Biochemist: The target is a putative glyoxalase/bleomycin resistance protein from bacteria, with this sequence: MILDHVGITVSNYERSQKFYCLILEPLGITLIKEQNQWAGFGKQGKAEFWFGEGKRSDYFSHITFVAENEKAVEQFYTIALQQGATCNGEPKYRTHYYPNYYGAFIIDPDGHYIGAIMHTHMAP

The starting design is a minibinder of 74 residues: SLEAEVGFLPNDASPEDLARNRRALRLMARLLRQFRAGRLTADQVRARVRRRFPGFKEAEGFLDVFLKFLQALQ

Predicted complex (target, then binder):
Amino acid sequence: MILDHVGITVSNYERSQKFYCLILEPLGITLIKEQNQWAGFGKQGKAEFWFGEGKRSDYFSHITFVAENEKAVEQFYTIALQQGATCNGEPKYRTHYYPNYYGAFIIDPDGHYIGAIMHTHMAP
Amino acid sequence: SLEAEVGFLPNDASPEDLARNRRALRLMARLLRQFRAGRLTADQVRARVRRRFPGFKEAEGFLDVFLKFLQALQ
Repeated sequence: MILDHVGITVSNYERSQKFYCLILEPLGITLIKEQNQWAGFGKQGKAEFWFGEGKRSDYFSHITFVAENEKAVEQFYTIALQQGATCNGEPKYRTHYYPNYYGAFIIDPDGHYIGAIMHTHMAP
Repeated sequence: SLEAEVGFLPNDASPEDLARNRRALRLMARLLRQFRAGRLTADQVRARVRRRFPGFKEAEGFLDVFLKFLQALQ
């Protein structure tokens, strides 16, 4: 990741906190910290993904998290749709570019593009 | 740590758009390190990005959110 932290704006802090708590849990990513009405998610006590309430942006964020296995990708996707996200790519193997991956993509309630991928390590 | 690809591009971004996005992100990463170190103010970061990428509203919007986020962490 080129930036060591990333922040996005959301229209409803409490809604987005519930949404991200649920969809990121299968990826082992949890709420680490809240500061000045920003919520920080990460692993091992390190908050790297942040959001806070703010004006809706004219830009699109594309954020893709690494999943440990196919089941985590599938749980991320299923829970996201249950929580009102829009499908932007169902779980499947994607083999157009090396390295291949198993991935799913959704659009969050504020229009941000969010994905989860498991890298398939096997070369041909 | 998290492996995240971050962008402010439309879904149908061209290879040229992707290259411009990466150049803007690299400049922002360098300038934001200087901001966090106290060597640049937020206005100086905005001015330098605007000078290097004139009229790139998506980059300016992303930068504004990122600066608010960093200030909220203080």

What does the site look like?

Structural biologist: It is built from strands and loops. The target's strands supply aromatic side chains such as W38, W50 and F65, along with backbone groups that can form hydrogen bonds. Its loops add hydrophobic I2 and L3, acidic D4, and the rings of H5, Y59 and F60. Every structure and outcome here is computed, and none is measured. The starting design cannot be placed reliably on the target.

Biochemist: The first step is F69W, in the binder's third helix. How does it fare?

Structural biologist: Predicted affinity is about the same. Tryptophan keeps the position aromatic while adding bulk and a hydrogen-bond donor, but the binder's placement is uncertain with either ring, so there are no contacts to compare. The starting sequence remains the working design, the one on which the next substitution is made.

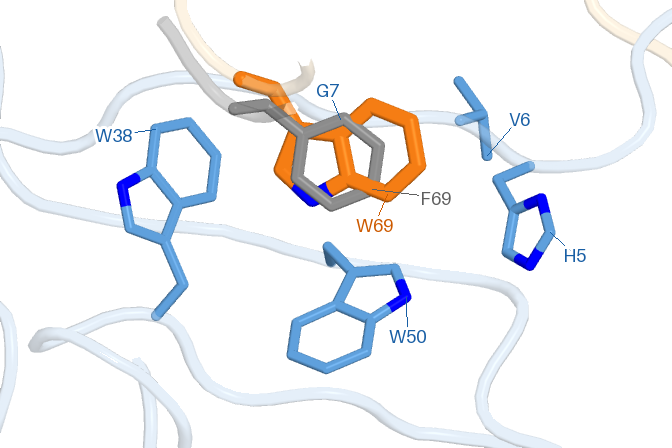
F69W with target H5, V6, G7, W38 and W50; in the close-ups the old side chain is gray, the new one orange and the target's residues blue. Dashes in these pictures mark polar contacts in a single prediction; the text follows the consensus of the predictions, so the two can differ.

Biochemist: What about S1K, in the loop at the binder's amino terminus?

Structural biologist: It is predicted to be harmless, but brings no gain and is not kept. A short hydroxyl side chain becomes a long, positively charged one. Neither version settles convincingly on the target, so I can't assign the lysine a partner.

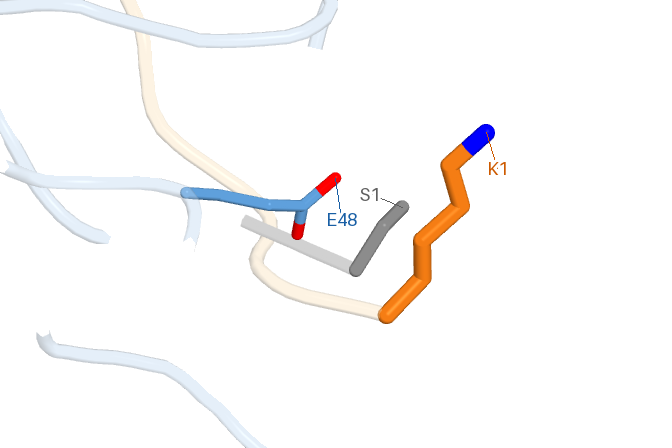
The S1K substitution, shown with target E48.

Biochemist: And G7P, in the binder's strand?

Structural biologist: Predicted binding hardly moves, and glycine stays. Proline restricts the backbone and lacks the amide hydrogen used in strand pairing, so it is usually awkward in a strand. With both versions docked so uncertainly, the tie says little about whether a well-formed interface would accept it.

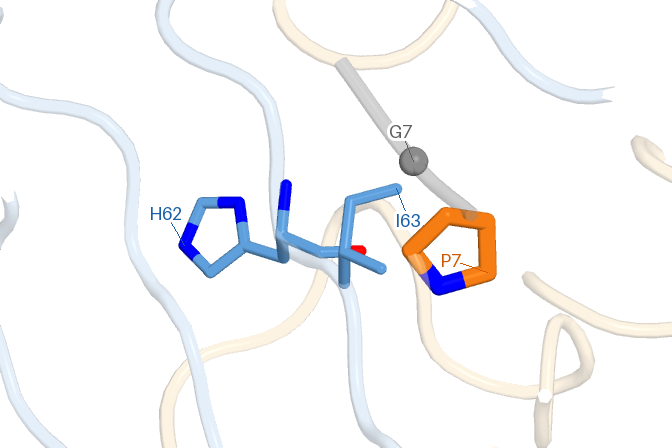
G7P alongside target H62 and I63.

Biochemist: What does L9W do, in the loop after that strand?

Structural biologist: It gives a comparable predicted binder, so the working design keeps leucine. The indole offers more surface to bury, but there is no dependable model of either side chain against the target.

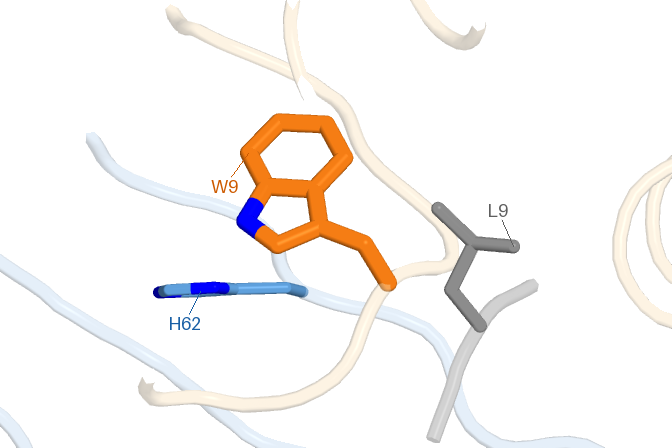
A close view of L9W with target H62.

Biochemist: Back in the binder's third helix, what comes of F62W?

Structural biologist: Predicted affinity is essentially unchanged. The phenylalanine has no contacts I can trust, whereas the tryptophan is modelled resting against target S61. An identifiable contact does not by itself make a better design, and the substitution is not carried forward.

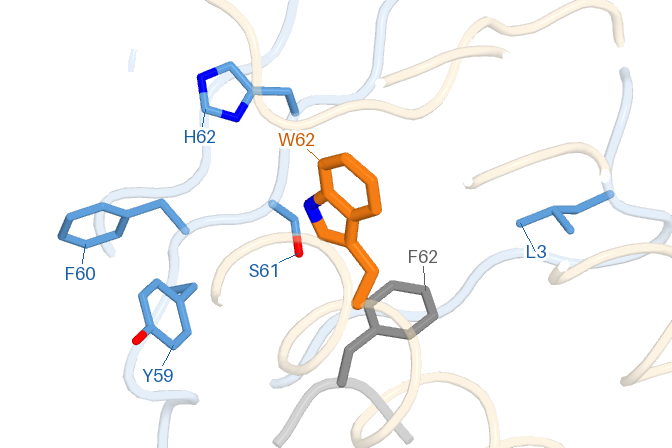
F62W with target L3, Y59, F60, S61 and H62.

Biochemist: How about L25I, in the binder's first helix?

Structural biologist: This step is predicted to be neutral, and leucine remains. Isoleucine has the same size and a similar hydrophobic character, with its branch closer to the backbone. The binding geometry is unresolved both before and after.

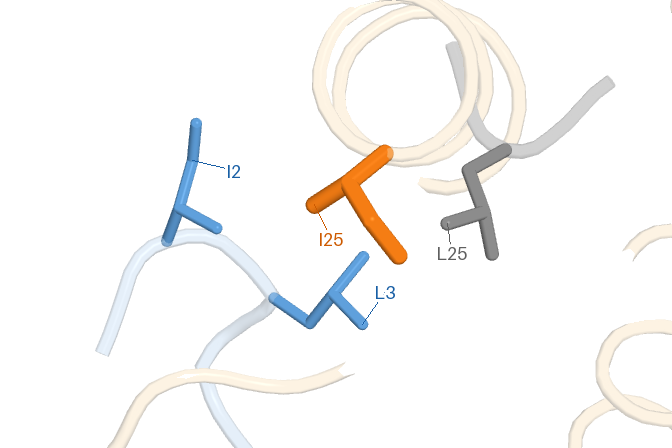
L25I, drawn with target I2 and L3.

Biochemist: What happens with P10F, in the loop between the binder's strand and first helix?

Structural biologist: It is a poorer predicted binder and is dropped. Neither version has a trustworthy placement, so contacts don't explain the loss. The substitution frees the backbone from proline's constraint and adds a bulky, rigid ring, which this loop may have trouble accommodating.

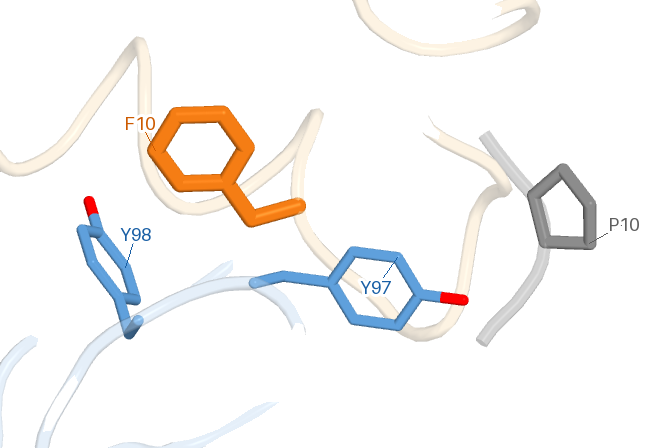
P10F with target Y97 and Y98, the old binder laid onto the new pose.

Biochemist: And L73R, near the end of the binder's third helix?

Structural biologist: Predicted affinity is lower, so leucine stays. Arginine puts a charge, which is costly to bury, where there was only hydrocarbon. That suggests the position prefers a nonpolar side chain, though both complexes are too uncertain to confirm it.

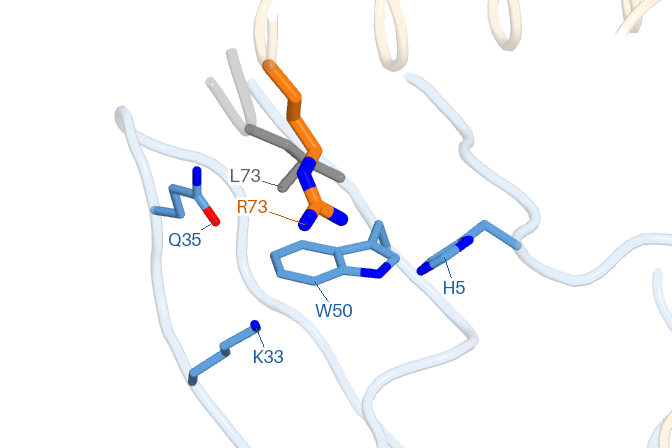
L73R together with target H5, K33, Q35 and W50.

Biochemist: One residue earlier, what is the effect of A72N?

Structural biologist: It is predicted to be harmless, with no advantage over alanine, and is not adopted. Asparagine adds a polar amide and is generally less comfortable in a helix. How the binder sits on the target remains unclear with either residue.

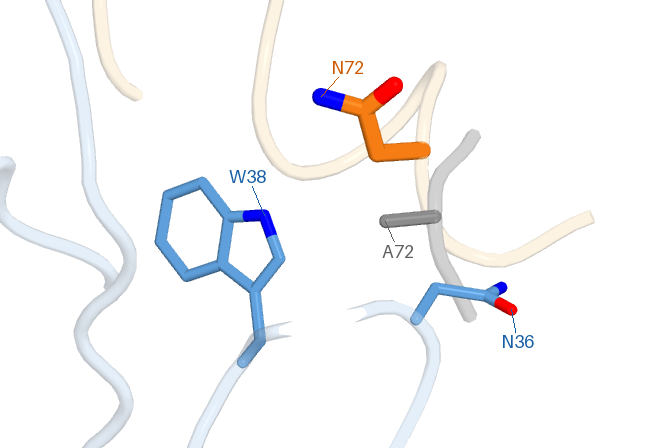
A72N in view with target N36 and W38.

Biochemist: Returning to binder position 62, how does F62R compare?

Structural biologist: That substitution is predicted to be harmful, and phenylalanine is retained. No reliable contacts are available for either residue. Since tryptophan is tolerated in the same background and arginine is not, I infer that the position suits a large, mostly nonpolar ring better than a flexible, positively charged chain.

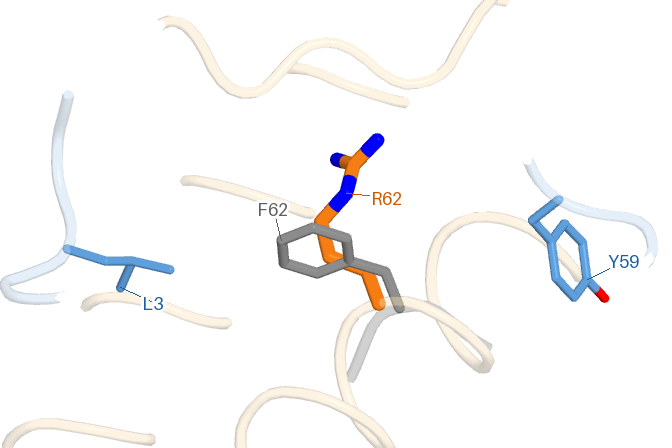
F62R, shown with target L3 and Y59.

Biochemist: What about N21E, in the binder's first helix?

Structural biologist: It is a better predicted binder and becomes the working design. With asparagine the binder's placement is uncertain; with glutamate it can be placed, and the new side chain just grazes target H62. So slight a contact doesn't account for the gain. The carboxylate might interact favorably with the histidine, or glutamate might steady the helix, which it generally suits better than asparagine does, but both ideas are inferences.

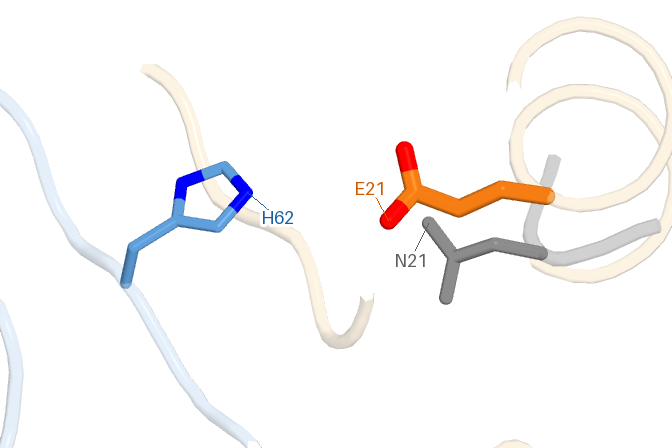
A close view of N21E with target H62.

Biochemist: On that background, what does F66Q do in the binder's third helix?

Structural biologist: Predicted affinity is much higher, and the working design now carries N21E/F66Q. The phenylalanine lies against target L3, H5 and V6. Glutamine gives up that packing and makes a hydrogen bond to the backbone of target G7. Elsewhere, binder A29 loses its contact with target I2, and binder F62 loses its contact with target Y59.

Biochemist: Why would giving up packing help?

Structural biologist: A plausible reading is that this spot on the target needs a polar partner. A phenyl ring can shut water away from a backbone group without replacing its hydrogen bond, while a slimmer amide can satisfy it. The changes elsewhere hint that the binder also seats itself a little differently, so the new bond may not be the whole explanation.

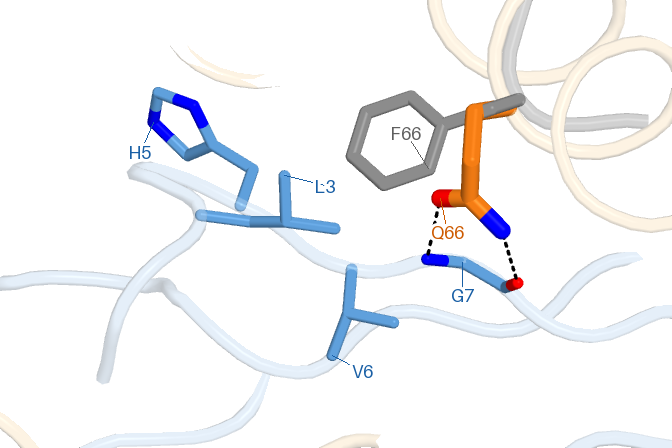
F66Q with target L3, H5, V6 and G7.

Biochemist: At the binder's amino terminus again, how does S1N fare?

Structural biologist: It ties with the working design in predicted binding, so serine stays. Both side chains only brush target K46 and E48. Together with the neutral result for lysine, that suggests the side chain at this position contributes little.

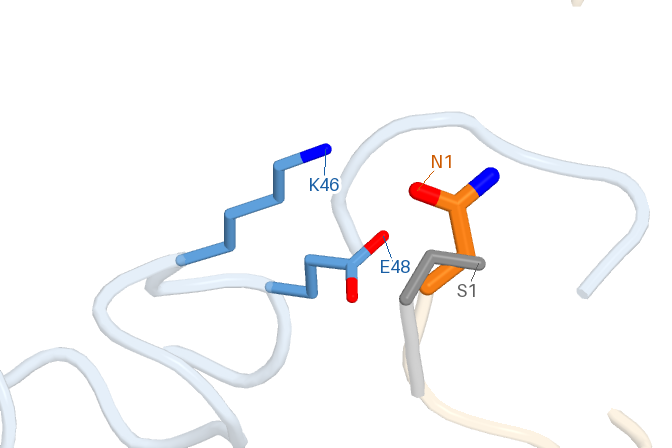
S1N alongside target K46 and E48.

Biochemist: And P10M, in the loop following the binder's strand?

Structural biologist: The step is predicted to be harmless, though it is not kept. Proline rests on target F60 and methionine does likewise, so proline itself seems dispensable. A flexible hydrophobic chain may fit where phenylalanine's ring does not, but P10F belongs to a different background, which makes the comparison loose.

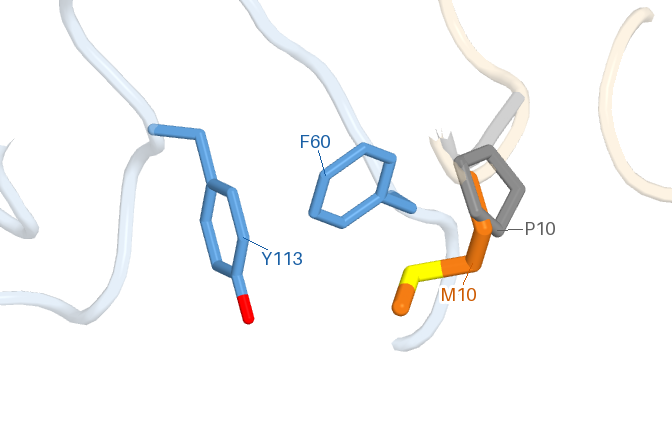
P10M, drawn with target F60 and Y113.

Biochemist: What comes of R33K, in the binder's first helix?

Structural biologist: Predicted affinity holds steady, and arginine remains. Either residue lies against target D4 and forms a salt bridge with it, so the shared positive charge probably matters more than the shape of the group carrying it. Binder A29 also regains its contact with target I2, without any evident benefit.

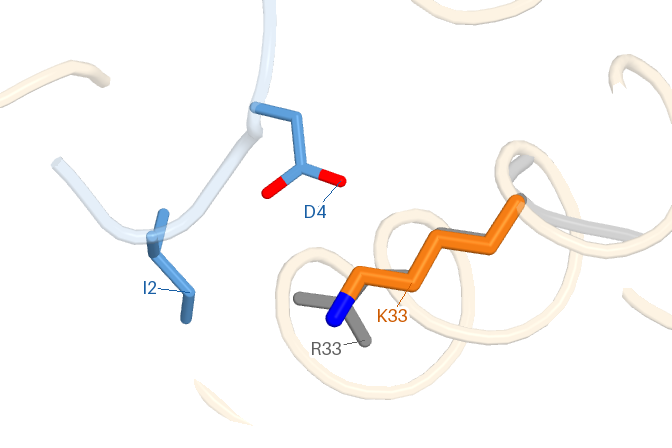
R33K with target I2 and D4.

Biochemist: How about A72M, in the binder's third helix?

Structural biologist: It is neither a better nor a poorer predicted binder, so alanine is retained. Both residues sit against target W38 and make a backbone hydrogen bond with target N36. The longer side chain finds no new partner, which may be why the extra size gains nothing.

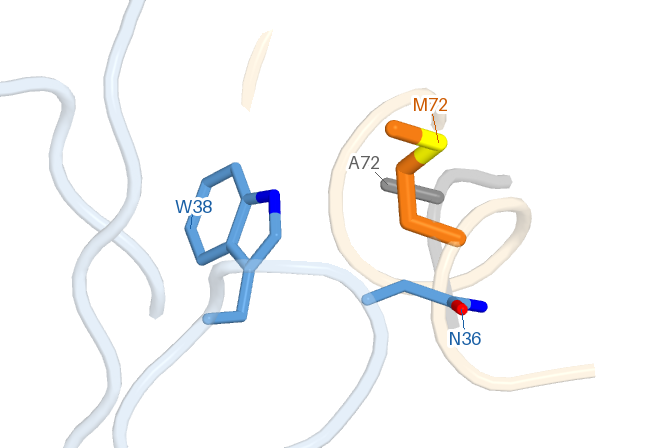
A72M, shown with target N36 and W38.

Biochemist: What does L32M do, in the binder's first helix?

Structural biologist: There is no real change in predicted affinity, and leucine stays. It makes only glancing contact with target L3, while methionine skims both L3 and H5. The position appears to lie at the rim of the interface, where exchanging similar hydrophobic residues matters little.

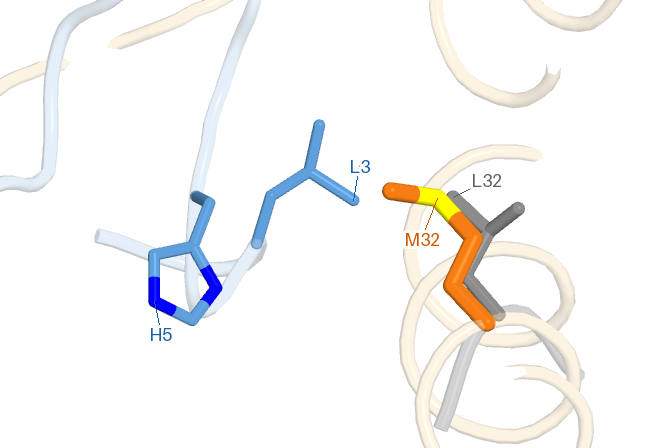
L32M together with target L3 and H5.

Biochemist: Which design ranks highest overall?

Structural biologist: The N21E/F66Q variant, which is a far better predicted binder than the starting design and has a confidently modelled interface. Its sequence is: SLEAEVGFLPNDASPEDLARERRALRLMARLLRQFRAGRLTADQVRARVRRRFPGFKEAEGFLDVQLKFLQALQ

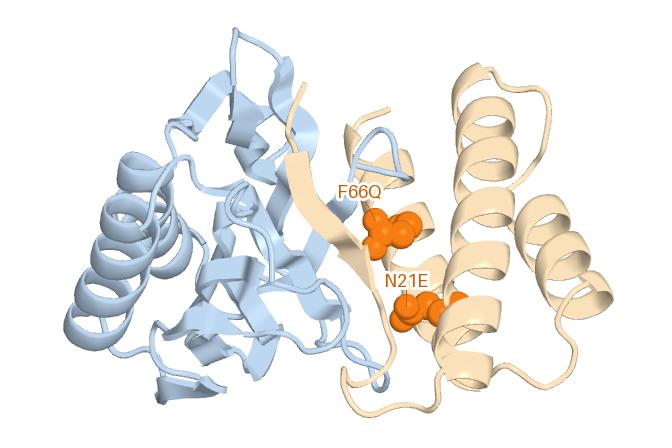
The whole final complex, with the target pale blue, the binder pale orange and the side chains changed by N21E/F66Q as orange spheres.

Biochemist: So what does this target want from a binder?

Structural biologist: The predictions favor a paired strand, supported by hydrophobic packing and well-placed polar groups. Binder E3, E5 and G7 pair backbone to backbone with target V66, T64 and H62, respectively. Nonpolar side chains fill in around them: binder L2 and A4 meet target F65, binder V6 meets target M1, V6 and I63, and proline or methionine at binder position 10 covers target F60. I would keep proline out of the paired strand, since the neutral G7P result comes from a binder with no settled placement.

In the binder's third helix, the strongest preference is for glutamine over phenylalanine at position 66, facing the backbone of target G7. The nearby packing is largely hydrophobic. Binder F62 rests on target L3, binder F69 and L73 both lie against target W38 and W50, and alanine suffices at binder position 72. Binder K57 and E58 add packing against target Y59.

In the binder's first helix, the predictions favor glutamate at position 21 and accept arginine or lysine at 33, opposite target D4, while binder L25 and R26 cover target I2.

They argue against arginine at binder position 62 or 73 and phenylalanine at 10, although those results come from uncertainly placed designs. Overall, they favor nonpolar side chains over the target's hydrophobic patches, and a hydrogen-bonding side chain in place of an aromatic ring where the binder meets the backbone of target G7.